# Substitutions in a nanobody against a cytochrome c-type biogenesis protein

The starting design was a 116-residue nanobody (VHH), modelled against a largely helical face of a cytochrome c-type biogenesis protein, or possibly one domain of it. All structures and binding changes described here were computed, and none was measured in the laboratory.

Target sequence: MGAIANDKVVERDKTMHKITKSLKCLVCNGESVYDSNSNFAIAMREFIRSELEQGRDEEQIINDVVSAYGEEILLNPFFSLKTTWLWLLPGLLLILGFYKLFTNKNLSRMGIS

Starting nanobody: QVQLQESGGGLVQAGGSLRLSCAASGNTDSIVFMGWYRQAPGKEREFVAGILLDEPAYADSVKGRFTISRDNAKNTVYLQMNSLKPEDTAVYYCAALLRGSSGSYWGQGTQVTVSS

The two are predicted to dock like this:
């Protein structure tokens, strides 16, 4: 069935592009592995393609690349700022919730009747 | 299963040279990457140099001074360290990545000390 095989190839290509856009070309000046034509970028793309063909997923492949080159290979160091922003929204909701609970103490007294 | 053994570390004066070796044994046919990391006291381990599918790459701090090479007949990589500086002082670790395996394999490390 060509349609099912084409869907898997398209999904694999999307995953490959996602991974290679997130990786720095270490022999280039700020380019991603996706954008670079250096021999390093070509070898990295061939490695990633081979791993995807073996059924490994994006997270496994990125972890392997990070284990080989360190976190410096990643173009997107979101670990501190993005994590902080993710906690701000729940924190604000909790603060607003506590504020409403504080003001609602008067409502519980009125509800006794 | 891969075992890595580093050698060639030692004490050297600034401006000097050392050559590190890392020999791999075991299931070496699956090795797709071999490289070097270093860790100075109180600092995070950092990438130094590596070869992926015969293509070398270097950290910016060592470009032009260090050269990584591989013996095509053996599973051995070499790190030629020239123009050494005191800030190159660290424990140097060899690492390898195997095709299809999660994570990397590591050697025990070799001390490199560069005196001023």
């Amino acid at each position: 069935m060509g349609a099912i095989a084409n869907d898997k190839v398209v999904e694999r290509d999307k995953t490959m592009h996602k991974i290679t856009k997130s990786l720095k070309c270490l022999v280039c000046n700020g380019e991603s592995v996706y954008d670079s034509n250096s021999n390093f970028a070509i070898a990295m793309r061939e490695f990633i393609r081979s791993e995807l063909e073996q059924g490994r997923d994006e997270e496994q492949i990125i972890n392997d690349v990070v284990s080989a080159y360190g976190e410096e290979i990643l173009l997107n160091p979101f670990f501190s700022l993005k994590t902080t922003w993710l906690w701000l929204l729940p924190g604000l909701l909790l603060i607003l919730g506590f504020y409403k609970l504080f003001t609602n103490k008067n409502l519980s007294r009125m509800g006794i009747s | 299963q891969v075992q890595l053994q580093e050698s060639g570390g030692g004490l050297v004066q600034a401006g000097g040279s050392l050559r590190l070796s890392c020999a791999a044994s075991g299931n070496t046919d699956s090795i797709v990457f071999m490289g070097w990391y270093r860790q100075a006291p109180g600092k995070e381990r950092e990438f130094v140099a590596g070869i992926l599918l015969d293509e070398p790459a270097y950290a910016d701090s060592v470009k032009g001074r260090f050269t990584i090479s591989r013996d095509n007949a053996k599973n051995t990589v070499y790190l030629q360290m020239n123009s050494l500086k005191p800030e190159d002082t660290a424990v140097y670790y060899c690492a390898a990545l195997l095709r299809g395996s999660s994570g990397s394999y590591w050697g025990q490390g070799t001390q490199v000390t560069v005196s001023s």

Residues are numbered sequentially along each chain, without an antibody numbering scheme. The binder's CDR2 lay along the target helix spanning N39 to F47. CDR3 formed hydrogen bonds with the target's E51, R56 and D64, while CDR1 reached the target's F47, A68 and Y69. The framework also took part, with binder Y37 hydrogen bonding to the target backbone from S67 to G70, and binder K63 to the backbone of target L26.

Each trial made one substitution in the incumbent, the best design up to that point, and was judged against it.

## Trial 1: E55Y

Tyrosine replaced the binder's E55, a CDR2 residue that rested against the target's N39, F40 and A43. The substitution was strongly disfavored by the calculation. No reliable bound arrangement emerged, so there were no new contacts to interpret. A rigid ring may have fitted poorly where a flexible glutamate had lain, or the lost charge may have mattered.

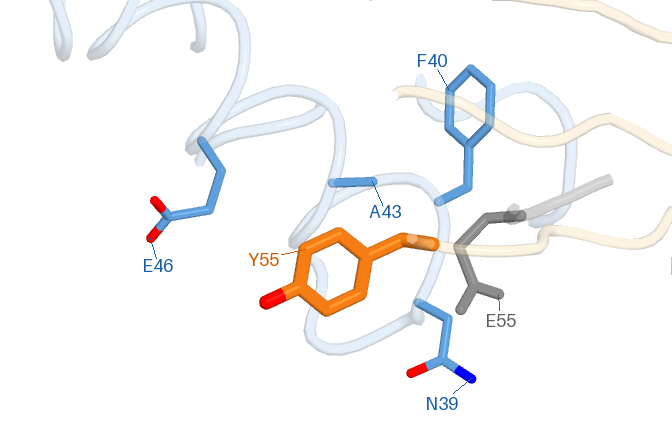
E55Y beside target N39, F40, A43 and E46, with the old side chain gray, the new one orange and the target's residues blue. These views use one predicted model apiece and draw its polar contacts as dashes; some don't hold up in repeat predictions, and the text doesn't count them.

## Trial 2: G100R

In CDR3, G100 made a hydrogen bond from its backbone to the target's E51. Changing it to arginine was predicted to weaken binding, and the model could not place the variant with confidence. Although a positive charge near a glutamate looks attractive, the target's R56 was also close and may have repelled it.

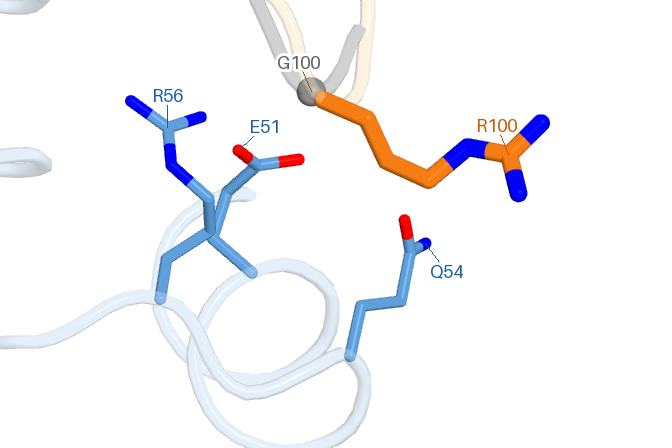
G100R with target E51, Q54 and R56.

## Trial 3: A57M

The small CDR2 residue A57, which touched the target's L26 and F40, became methionine. Predicted binding was much weaker, and the docking was uncertain. Methionine suits hydrophobic neighbors in principle, but alanine probably already filled the available space.

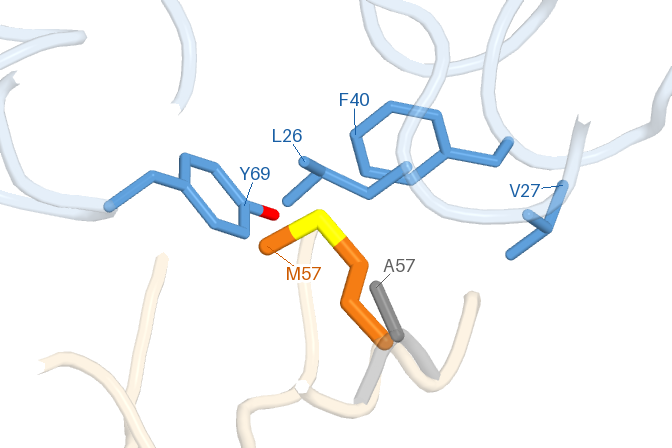
A57M laid onto the earlier design's pose, with target L26, V27, F40 and Y69.

## Trial 4: S104D

Aspartate was substituted for S104, a CDR3 residue that only grazed the target's S67. This was expected to reduce affinity sharply, and it yielded no dependable complex. A plausible cause was the new negative charge near the target's D64, together with the cost of stripping water from a carboxylate.

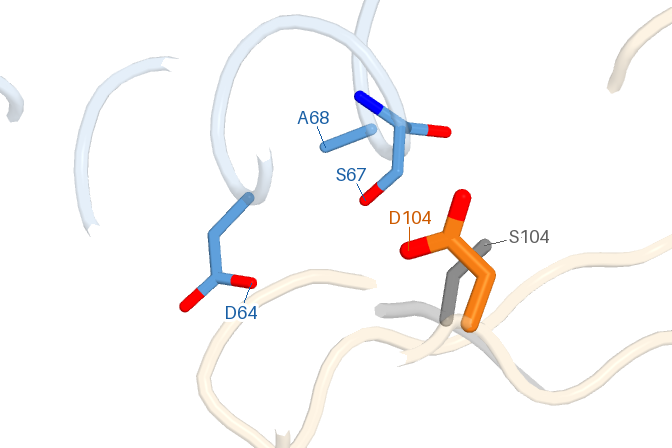
S104D laid onto the earlier design's pose, with target D64, S67 and A68.

## Trial 5: S102T

S102 in CDR3 formed a hydrogen bond with the target's R56. Threonine, which keeps the hydroxyl and adds a methyl group, took its place. The predicted effect was negative. T102 lacked the hydrogen bond and only brushed R56 and D64. Its branched side chain may have sat awkwardly in the loop, although the contacts did not establish a cause.

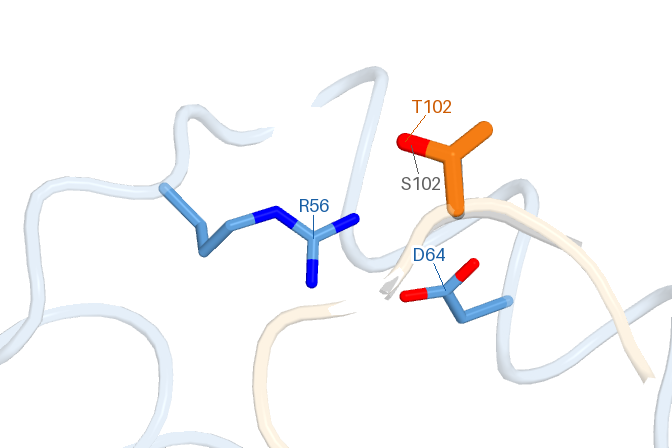
S102T with target R56 and D64.

## Trial 6: G100D

G100, with its backbone bond to the target's E51, was next changed to aspartate. The calculation disfavored this heavily and gave no trustworthy pose. Repulsion from E51 was a likely contributor. Neither charge had helped at this position, and the starting design remained the incumbent.

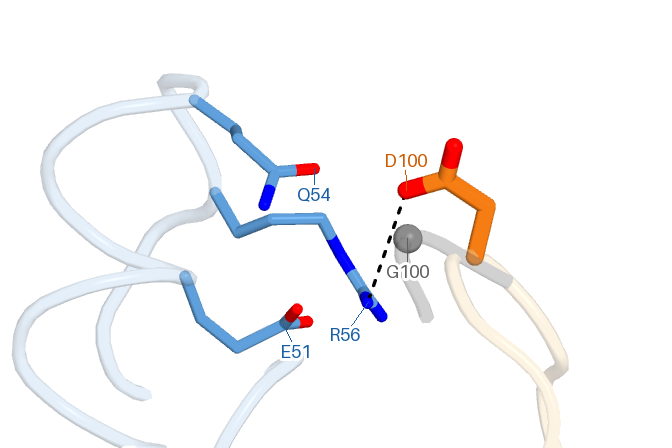
G100D with target E51, Q54 and R56.

## Trial 7: L53Y

The CDR2 residue L53, lying against the target's A43, E46 and F47, was replaced by tyrosine. The substitution was predicted to strengthen binding, and the variant became the incumbent. Y53 kept the same partners, while the neighboring binder L52 gained contact with target A43. The broad ring probably covered this part of the helix more fully than leucine had.

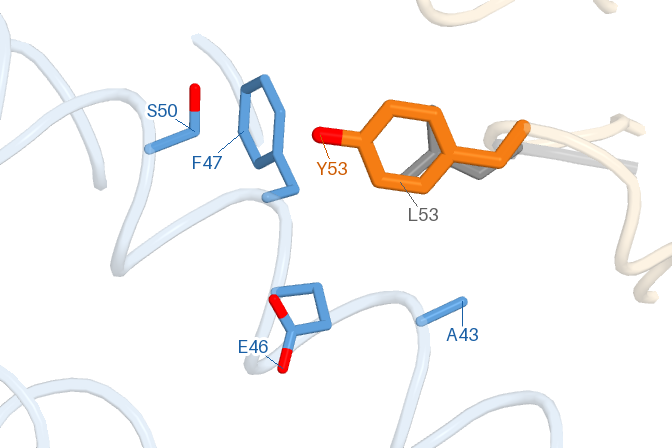
L53Y with target A43, E46, F47 and S50.

## Trial 8: L52F

Binder L52 now nestled among the target's A43, M44 and F47. Phenylalanine in its place was expected to reduce affinity greatly, so leucine stayed. The model found no convincing way to seat the variant. Position 52 may have been too enclosed for a ring, even though the adjacent position had accepted one.

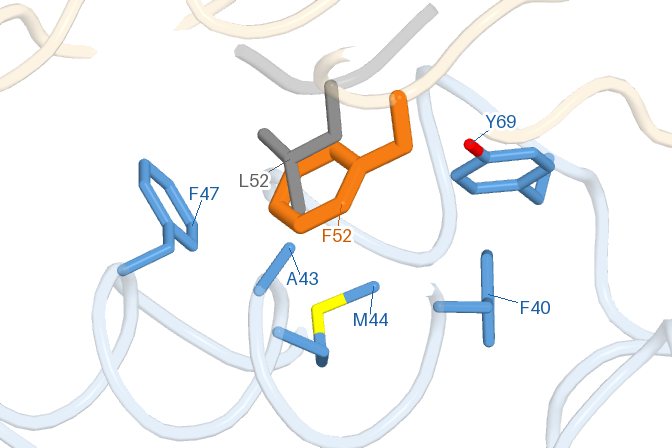
L52F with target F40, A43, M44, F47 and Y69.

## Trial 9: G100V

Valine was tried in place of G100, whose contact had been the backbone bond to target E51. Predicted binding was weaker. V100 preserved that bond and touched the target's Q54, but binder S102 lost its hydrogen bond to R56. Branching so close to the backbone may have strained the loop by more than the added contact repaid.

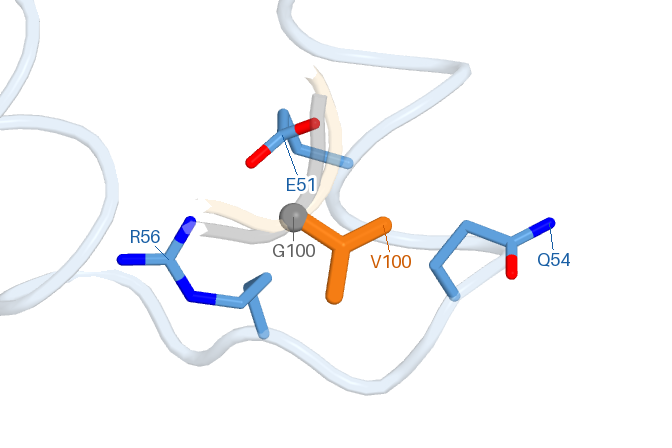
G100V with target E51, Q54 and R56.

## Trial 10: S104T

In the incumbent's model, S104 formed a hydrogen bond with the target's S67. Substituting threonine left predicted binding essentially unchanged, and the variant was not carried forward. T104 made the same bond, and its extra methyl group apparently added little.

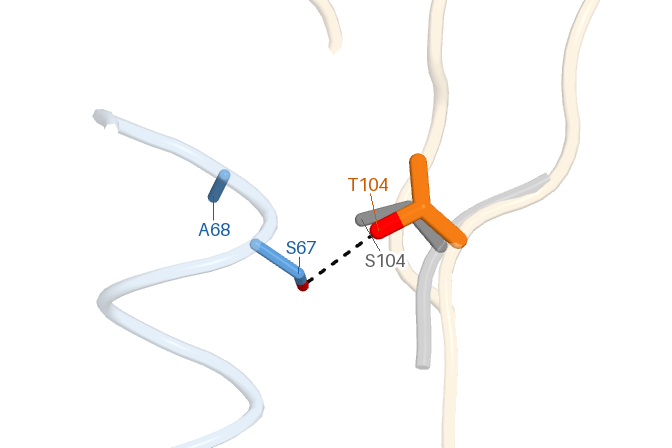
S104T with target S67 and A68.

## Trial 11: F33L

F33 in CDR1, which lay against the target's A68 and Y69, was changed to leucine. The calculation disfavored the substitution. L33 still reached both residues, but binder Y37 lost its hydrogen bonds to the backbone of S67 and Y69, and binder G103 lost its backbone bond to D64. The phenyl ring may have helped to set how the nanobody sat against this helix.

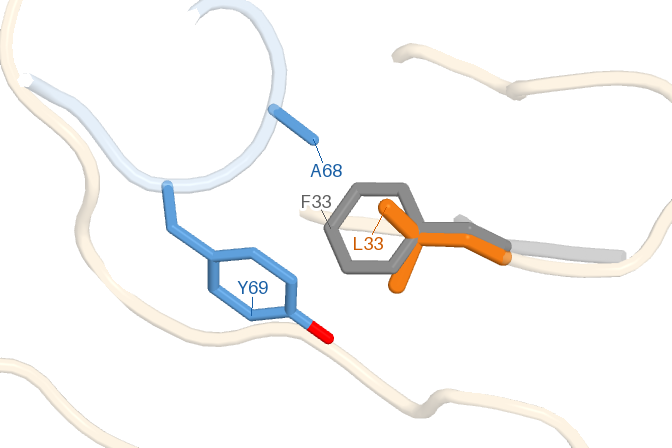
F33L with target A68 and Y69.

## Trial 12: G100Y

Tyrosine was substituted for G100, which offered target E51 a backbone bond but had no side chain. This was expected to enhance affinity, and it joined L53Y in the new incumbent. Y100 retained the backbone bond, added a hydrogen bond to the target's S50, and lay against E51 and Q54.

Glycine was therefore not essential. A flat, uncharged ring with a polar edge seemed to suit this polar surface better than the charges of arginine and aspartate or the short branch of valine.

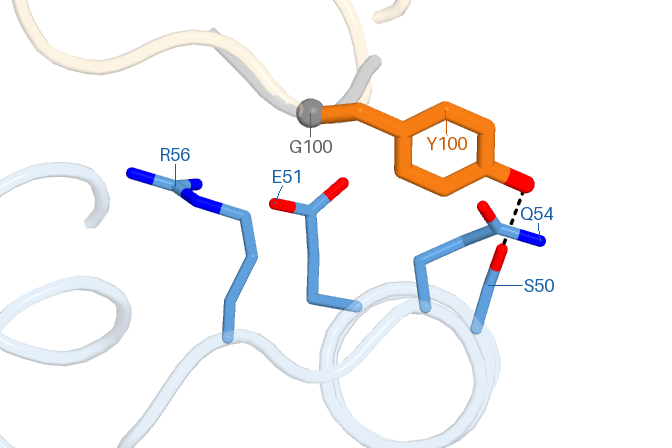
G100Y with target S50, E51, Q54 and R56.

## Trial 13: S104L

S104, in only marginal contact with target S67 in the current model, became leucine. The predicted effect was positive, and the substitution was kept. L104 rested against S67, although binder Y37 lost its hydrogen bonds to the backbone of S67, Y69 and G70. Added nonpolar contact may have outweighed those losses. This reading also fitted the indifferent result for the smaller threonine and the poor one for charged aspartate.

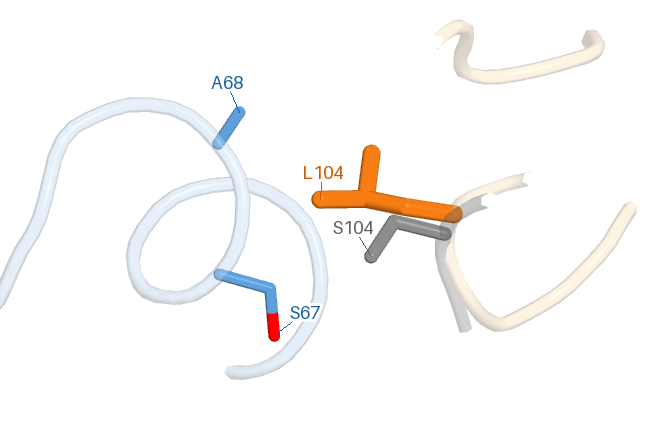
S104L with target S67 and A68.

## Trial 14: Y100H

In the incumbent, Y100 hydrogen bonded to target S50, made backbone bonds to E51 and R56, and lay against E51 and Q54. Replacing it with histidine had no clear effect on predicted binding, and tyrosine was retained.

H100 kept the backbone bond to E51 and the contact with Q54, and added a side-chain bond to E51. Its bonds to S50 and R56 were absent, as was the backbone bond from binder S101 to R56. A polar ring thus appeared to matter more than any particular set of hydrogen bonds.

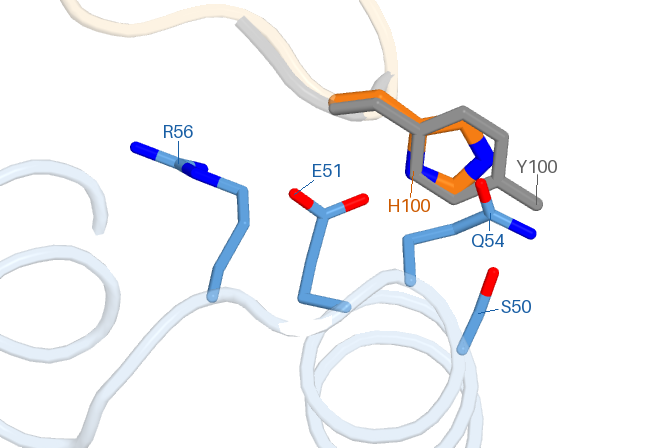
Y100H with target S50, E51, Q54 and R56.

## Trial 15: F33V

Valine replaced F33, the CDR1 ring against the target's A68 and Y69. The substitution was predicted to weaken binding. V33 reached only Y69, and binder Y53 lost contact with E46. Elsewhere in the binder, Y37 regained its bond to the backbone of target S67, Y100 settled against S50, and L104 touched A68, but these gains evidently did not compensate. As with leucine, a smaller aliphatic side chain seemed a poor stand-in for the ring.

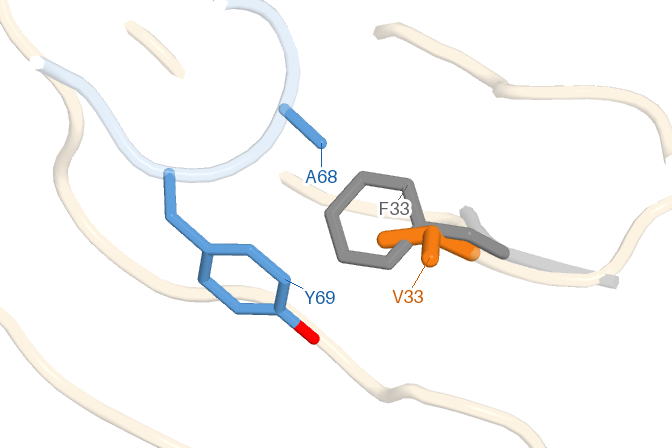
F33V with target A68 and Y69.

## Trial 16: S102P

S102, hydrogen bonded to the target's R56, was changed to proline. The predicted effect was about neutral, and the incumbent stood. P102 only skimmed R56 and D64, and binder S101 lost its backbone bond to R56.

Threonine had also lost the bond at position 102 and had fared worse, though in an earlier design. That loss alone therefore could not explain both results. Proline may have compensated by stiffening the loop, but the contacts did not show this.

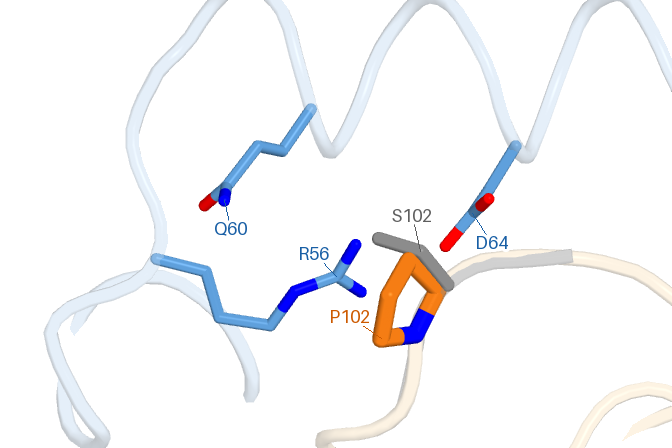
S102P with target R56, Q60 and D64.

## The final design

The best design overall carried L53Y, G100Y and S104L. Its predicted binding was much stronger than that of the starting nanobody, and its interface was modelled with confidence.

Final nanobody: QVQLQESGGGLVQAGGSLRLSCAASGNTDSIVFMGWYRQAPGKEREFVAGILYDEPAYADSVKGRFTISRDNAKNTVYLQMNSLKPEDTAVYYCAALLRYSSGLYWGQGTQVTVSS

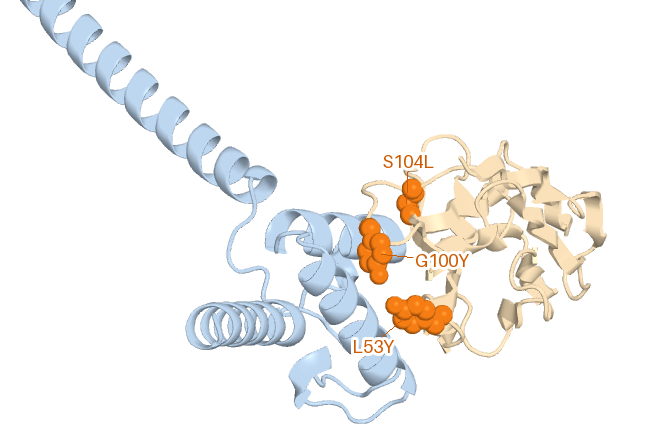
The whole final complex, with the target pale blue, the binder pale orange and the side chains that differ from the start as orange spheres.

## What this target wants from a binder

Along the target helix from N39 to F47, the predictions favored tyrosine at binder position 53, with leucine at 52, glutamate at 55 and alanine at 57. Bulkier replacements at those last three sites were strongly disfavored. Against target A68 and Y69, they favored phenylalanine at binder position 33 over smaller aliphatic residues.

In CDR3, the calculations favored a polar ring, tyrosine or histidine, at position 100 beside target E51 and Q54, and disfavored arginine, aspartate and valine. Position 104, facing target S67, did best with nonpolar leucine and worst with aspartate. Position 102, near target R56, accepted serine or proline, while threonine was disfavored.

Binder V32, Y37, F47, K63, L97, S101 and G103 also contacted the target in the final model, but their preferences were not tested. Overall, the predictions favored added uncharged surface at positions 53, 100 and 104, while avoiding new charges in CDR3 and extra bulk elsewhere in the CDR2 contact patch.